# Shaping a minibinder against QueE from Hyperthermus butylicus

An arginine in a cysteine-rich loop is the most distinctive residue of this site on 7-carboxy-7-deazaguanine synthase (QueE) from Hyperthermus butylicus. All the structures and binding outcomes here come from computation, and none has been measured.

The target sequence: MSRSARRKTSALNTVLRVVEVFASIQGEGPFTGTYSVFVRLAGCNLRCPFCDTRYAWSLEAGKPLGVEELVEEIARYEPSLVVITGGEPLLQRHPLNSLVEGLESLGLRVQLETNGILPAPARDEQLWRVYHVVSPKDVPVRVPGAKLHPSWVDYARATGRAWFKFLVANEQHVREVAEYVAKLGIPRSRVYIMPLTPEKLDMKELLELHSRIASLAVKWRLNFSPRLHLLVQLP

The starting design, a helical minibinder of 88 residues: SDEFKKRFEEVVRKMEELIRRYEETGDEKYLEEALRLAEEAVRLARESGDPELISEALNLLAIVLYLLGRFEEADRVLEEAMKIWEEH

The two are predicted to dock like this:
């Protein structure tokens, strides 16, 4: 059977379970500062203690939306970037590929956020062509069963469209990240460290934490990701 | 022990290969077989008594259950995995 037959079968999954759609600024990673529409998909394959989007854990938290309807809603925002996040978006992989196809047909740029447990896109998937920010949860935070699928490293090298983002609180965490990425062969140019922010920081403490982690990024020759939306008080 | 972990790792590797075949083909038969392997991984992990292996196996089972559309079961499995992690 041809790729065309499999593509048509994938198009039969035209419904996504969606928690929320909203406009904001991408506050993290390589596209920080970009006017974005966020699409939060329901369902997650992890229950991280530090998760700040627990309301998206259950697939039942999402409302079923047709992919065509969702594309039209997103397009009305005129975004510079569409950020697909969640829970874990790759749990809805088949209809997600249909969404990406619709968004790309309108020339919209797409970024996926994933914990990297499920495999990277195959060459014949629409997801192959979009950007990915992969946030492994096995280092330094060590969530059980959160092992990064090795295909993400191969995908990043083959395409240049994936980056790896790690939550860190201190230099010991940064050292662990550095050892981890070296062991996996992830080049430093693809690695971001980002502040692990406790829920109840005031603005001064938040800025101080950002300053400390940014200084560590320079020291360790890694990229720094802010949590810009927190600093500017956007969703 | 060492031999037990080797058995567990083999089951997980076969399960991951089946998931990859599903992603390539869309054929749910691969997911059904992956479910059997994920359930075996959970049994092996529980027999080991190692909380880290049990939590890992439960998370892998939840992935397969989610892919099969068995969402309530996946949620319960993940909640168990987190409780075990917190107690460890």
């Amino acid at each position: 059977m041809s790729r065309s037959a499999r593509r048509k079968t994938s198009a039969l999954n035209t419904v996504l379970r969606v928690v929320e759609v909203f406009a904001s600024i991408q506050g993290e990673g390589p596209f920080t500062g970009t006017y974005s529409v966020f699409v939060r998909l329901a369902g997650c394959n992890l229950r991280c203690p530090f998760c700040d989007t627990r309301y998206a854990w259950s697939l039942e938290a999402g409302k079923p939306l047709g992919v065509e309807e969702l594309v039209e809603e997103i397009a009305r925002y005129e975004p510079s970037l569409v950020v697909i996040t969640g829970g874990e978006p790759l749990l809805q992989r088949h209809p997600l590929n249909s969404l990406v196809e619709g968004l790309e047909s309108l020339g919209l740029r797409v970024q996926l956020e994933t914990n990297g447990i499920l495999p990277a896109p195959a060459r014949d998937e629409q997801l192959w062509r979009v950007y990915h920010v992969v946030s492994p949860k096995d280092v330094p935070v060590r969530v059980p069963g959160a092992k990064l699928h090795p295909s993400w490293v191969d995908y990043a090298r083959a395409t240049g469209r994936a980056w790896f983002k790690f939550l860190v609180a201190n230099e010991q965490h940064v050292r662990e990240v550095a050892e981890y990425v070296a062991k996996l062969g992830i080049p430093r140019s693809r690695v971001y460290i980002m502040p692990l922010t406790p829920e109840k920081l005031d603005m001064k403490e938040l800025l101080e934490l950002h300053s400390r982690i940014a200084s560590l990024a320079v020291k360790w020759r890694l990229n720094f990701s802010p949590r810009l939306h927190l600093l500017v008080q956007l969703p | 022990s060492d031999e037990f972990k080797k058995r567990f790792e083999e089951v997980v590797r076969k399960m991951e290969e089946l998931i990859r075949r599903y992603e390539e083909t869309g054929d749910e038969k691969y997911l059904e077989e992956a479910l059997r392997l994920a359930e075996e991984a959970v049994r092996l992990a529980r027999e080991s008594g190692d909380p880290e292996l049990i939590s890992e196996a439960l998370n892998l089972l939840a992935i397969v259950l989610y892919l099969l559309g068995r969402f309530e079961e996946a949620d319960r499995v993940l909640e168990e995995a987190m409780k075990i992690w917190e107690e460890h």

Each mutant is built on the best design so far, which I call the reference. Mutations are always in the binder.

## The binder's helical scaffold

The first mutant has serine in place of loop residue Gly26 and valine in place of Trp85, in helix 4. The starting design has no reliable placement on the target, so neither old residue has known partners. Next to that design, the mutant is predicted to bind equally poorly. It cannot be placed either, and both mutations are dropped.

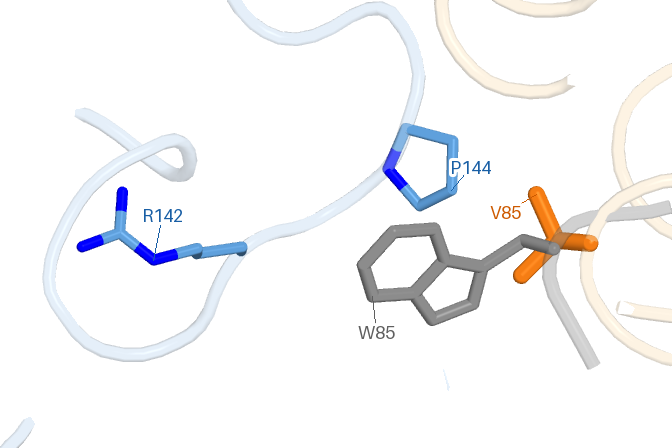
Valine (orange) in place of Trp85 (gray), with target Arg142 and Pro144 in blue. Each close-up shows one of several predicted models, with close polar atoms joined by dashes; some don't hold up in repeat predictions, and the text doesn't count them.

Next come tyrosine in place of Arg20, in helix 1, and phenylalanine in place of Tyr66, in helix 3, again with no contacts to go on. The predicted grip on the target tightens, and this becomes the reference. Removing a charge and a hydroxyl could make the surface easier to bury, but the docking is still too uncertain to confirm that or credit either mutation.

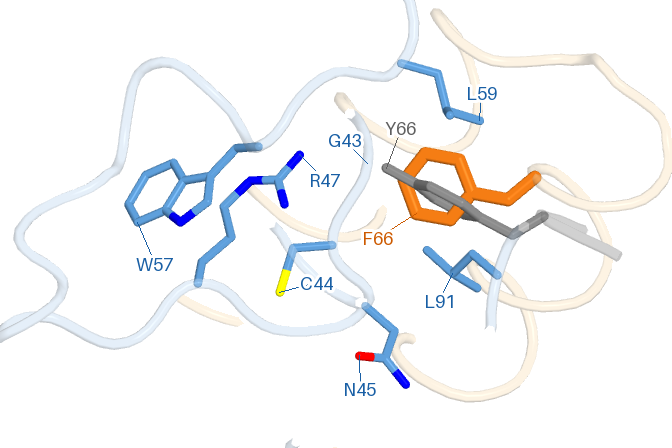
Phenylalanine in place of Tyr66, with target residues including Gly43, Leu59 and Leu91.

Within helix 1, take alanine in place of Ile19, arginine in place of Tyr20 and leucine in place of Glu23, all at positions without assigned partners. Should these mutations be made, recognition of the target is expected to deteriorate. No dependable complex emerges to explain why, and the reference stays.

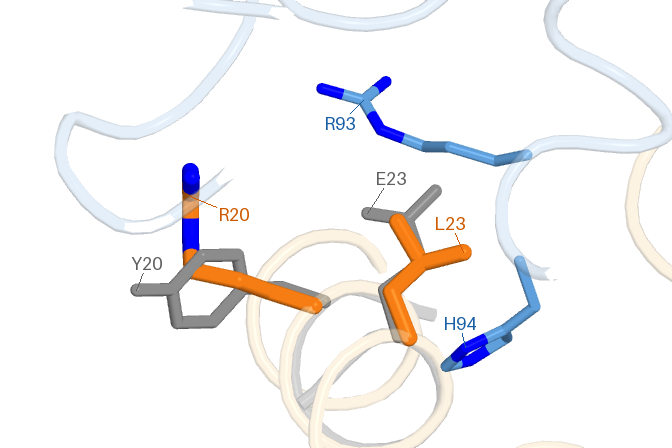
Leucine in place of Glu23 and arginine in place of Tyr20, with target Arg93 and His94.

## The target's Pro144 and Arg47 loops

Arginine in place of Tyr20 now comes with aspartate in place of Ser55, in helix 3. The old residues' contacts remain unknown. This mutant is modelled to bind better than the reference and replaces it. A credible complex appears, with Asp55 against target Pro144 and Arg20 making no lasting contact. That points toward the aspartate, although the mutations are not tested separately.

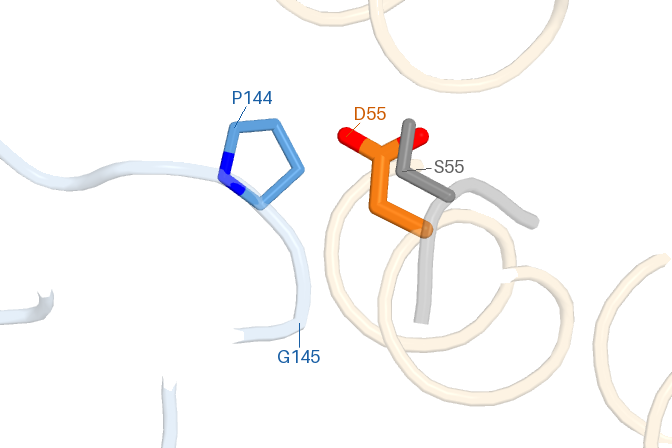
Aspartate in place of Ser55, with target Pro144 and Gly145.

The next mutant has serine in place of Asp55, the neighbour of target Pro144, and methionine in place of Leu78, which rests on target Asn45 and Arg47 from helix 4. Its computed grip loosens, so neither mutation is kept. The binder loses its defined placement. Branched leucine may fit this loop more snugly than flexible methionine, but losing the aspartate could also matter.

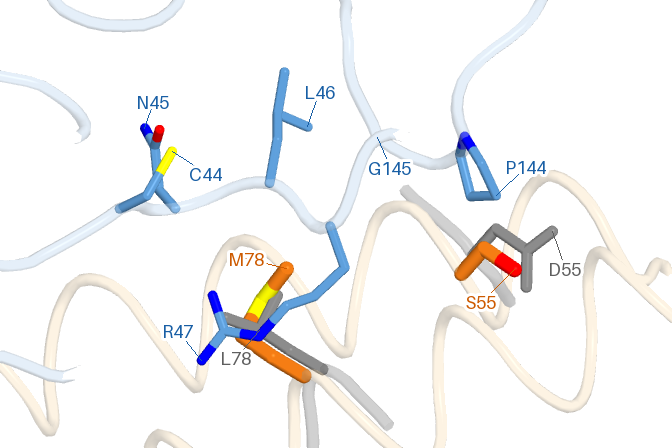
Methionine in place of Leu78 and serine in place of Asp55, with target residues including Asn45, Arg47 and Pro144.

Now pair serine in place of Asp55 with tyrosine in place of Met82, a helix 4 residue lying against target Arg47. With these mutations, predicted recognition improves, giving a new reference. Ser55 still meets target Pro144, and Tyr82 meets Arg47. An aromatic ring can lie favourably along an arginine, which may help in this background. Evidently position 55 can do without a negative charge.

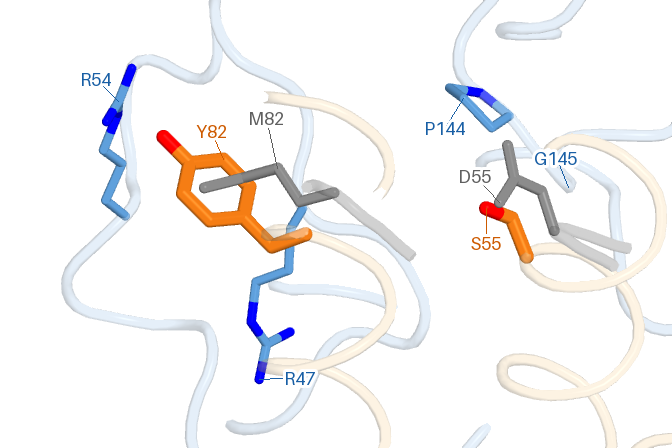
Tyrosine in place of Met82 and serine in place of Asp55, with target Arg47, Arg54, Pro144 and Gly145.

Tryptophan in place of Leu67, a helix 3 residue with no consistent partner, is combined with methionine in place of Tyr82, beside target Arg47. Compared with the reference, the mutant is predicted to bind worse and is set aside. Trp67 reaches target Leu118, while Met82 touches target Arg47, Pro49 and Pro144. The added contacts do not explain the result; the bulky indole or the lost tyrosine could be responsible.

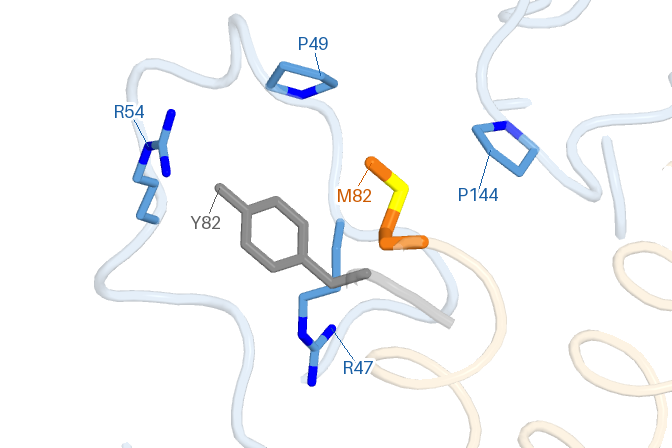
Methionine in place of Tyr82, with target Arg47, Pro49, Arg54 and Pro144.

## Binder helix 4 and the loop before it

Methionine in place of Tyr82, at the same Arg47 contact, is next joined by aspartate in place of Arg70, a loop residue with no regular partner. The modelled grip tightens, and both mutations carry forward. Asp70 grazes target Arg6, and Met82 only brushes target Arg47, Pro49 and Pro144. Elsewhere, binder Glu23 gains a backbone hydrogen bond with target His94, and binder Glu72 is no longer close to the like-charged target Glu60. The benefit may therefore come from better electrostatics and a small adjustment of the fit.

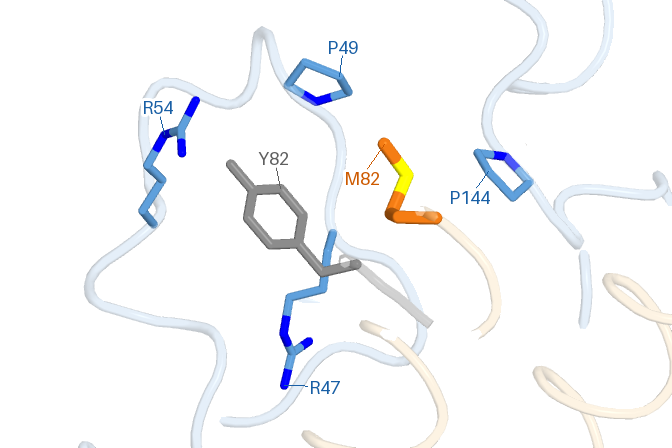
Methionine in place of Tyr82, shown alongside target Arg47, Pro49, Arg54 and Pro144.

Consider arginine in place of Asp70, which grazes target Arg6, with alanine in place of Asp75, which forms a salt bridge from helix 4 to target Arg47. Should both be made, recognition is predicted to deteriorate sharply. The mutant has no trustworthy placement and is discarded. Losing the salt bridge is the likelier cause, since earlier references dock with Arg70 present.

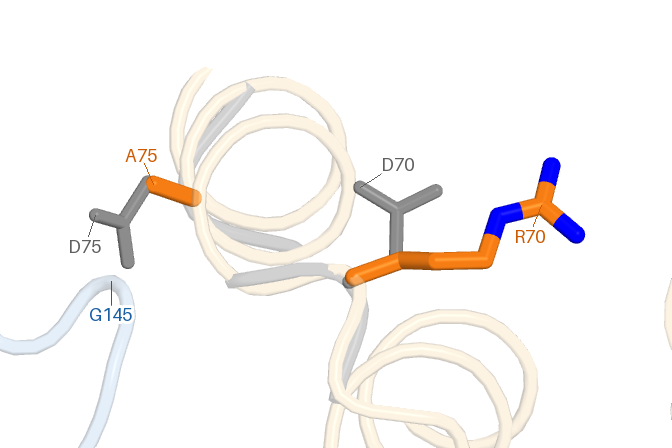
Alanine in place of Asp75 and arginine in place of Asp70, with the old binder overlaid on the new pose and target Gly145 drawn.

Another mutant carries glutamate in place of Arg13, leucine in place of Arg20 and glutamate in place of Leu68. The two helix 1 arginines have no persistent contacts, while Leu68, in helix 3, lightly touches target Arg3 and Arg6. The mutant is computed to bind worse than the reference, which stays. The binder shifts, Leu20 meets target His149, and neither glutamate finds a stable partner. Putting an acid near arginines does not guarantee a salt bridge, though no single mutation can be blamed.

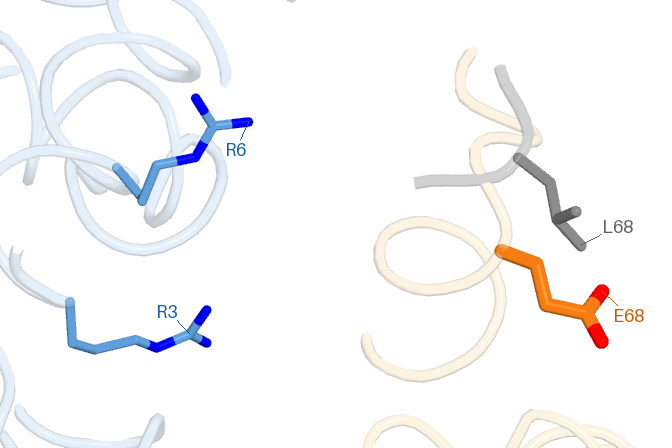
Glutamate in place of Leu68, with target Arg3 and Arg6.

Arginine in place of Asp70, near target Arg6, now accompanies phenylalanine in place of Trp85. The tryptophan lies against target Arg142 and Pro144 and hydrogen bonds to the Arg142 backbone. The predicted grip tightens slightly, enough to make this the reference. Phe85 keeps only the Pro144 contact, Arg70 has no steady partner, and binder Met82 settles onto target Pro49. Perhaps the smaller ring lets helix 4 sit closer, offsetting the lost hydrogen bond.

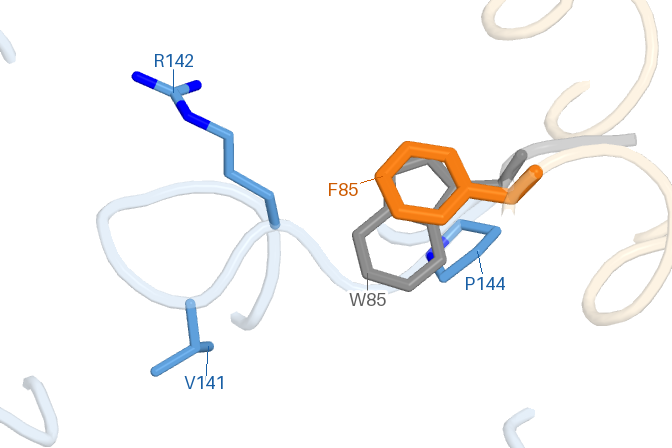
Phenylalanine in place of Trp85, with target Val141, Arg142 and Pro144.

## The target surface around Leu91 and Leu118

Here tyrosine in place of Leu67, which skims target Leu91, comes with tryptophan in place of Phe85, which rests on target Pro144. With both made, expected recognition deteriorates greatly, and the reference is unchanged. No reliable complex remains to inspect. Since earlier references accommodate Trp85, I suspect the large ring at 67, which would also fit the Trp67 result.

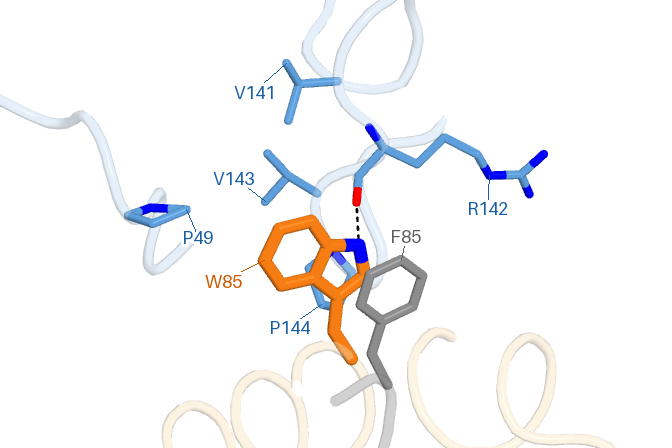
Tryptophan in place of Phe85, with target residues including Pro49, Arg142 and Pro144.

Tryptophan in place of Phe85 is also tried with methionine in place of Ile63, which nestles against target Asn45, Leu91 and Leu118 from helix 3. Next to the reference, this mutant is predicted to bind worse and is not kept. It docks differently: Met63 touches target Leu91, Arg93 and Leu118 but loses Asn45, and Trp85 covers target Pro144 and Gly145. The stiffer, branched isoleucine may hold the helix in register, although the tryptophan could share the blame.

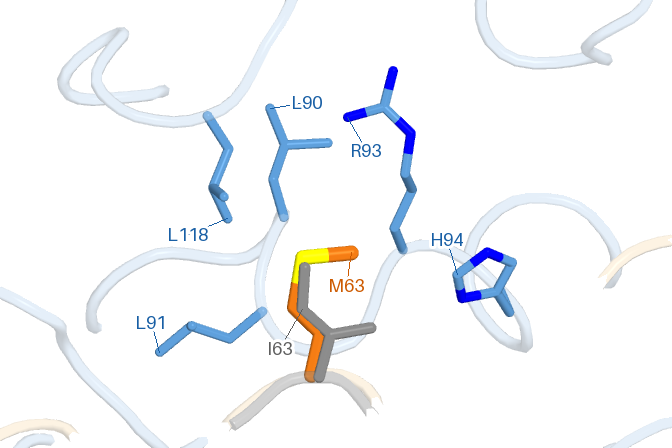
Methionine in place of Ile63, with the old binder overlaid on the new pose and target residues including Leu91, Arg93 and Leu118.

Tyrosine in place of Glu16 alters a helix 1 residue that hydrogen bonds to target His149. The modelled grip tightens, and the mutant becomes the reference. Tyr16 hydrogen bonds to the backbone of target Ile117 and lies against target Pro119 and His149. As the only mutation, it earns the credit, probably because tyrosine offers both a ring for packing and a hydroxyl that reaches the backbone.

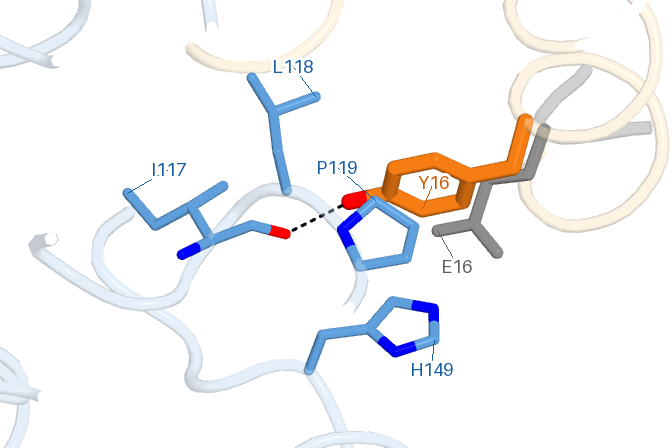
Tyrosine in place of Glu16, with target Ile117, Leu118, Pro119 and His149.

## The interface as a whole

The Tyr16 mutant is the best design overall: SDEFKKRFEEVVRKMYELIRRYEETGDEKYLEEALRLAEEAVRLARESGDPELISEALNLLAIVLFLLGRFEEADRVLEEAMKIFEEH

It is predicted to bind far better than the start, with moderate confidence in the interface. Its net mutations are tyrosine in place of Glu16 and phenylalanine in place of both Tyr66 and Trp85.

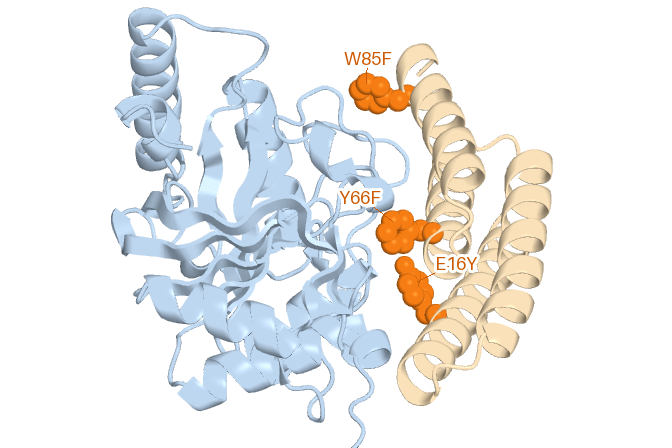
The final complex, with the target pale blue, the binder pale orange and side chains that differ from the start as orange spheres.

The predictions favor a nonpolar core of contacts: binder Ile63 against target Asn45, Leu91 and Leu118, Phe66 against target Gly43, Leu59 and Leu91, and Phe71 on target Leu59. At target Arg47 they favor an acid, binder Asp75, supported by Leu78 and Met82. Target Pro144 suits a small residue at binder position 55 and phenylalanine at 85, while target Pro119 and His149 suit tyrosine at 16. Binder Glu56 adds a salt bridge to target Lys147, and Asn59 a hydrogen bond to the target's Asn45 backbone.

On evidence from combined mutations only, the predictions argue against removing the acid at 75, putting a large aromatic ring at 67, or trading the branched side chains at 63 and 78 for methionine.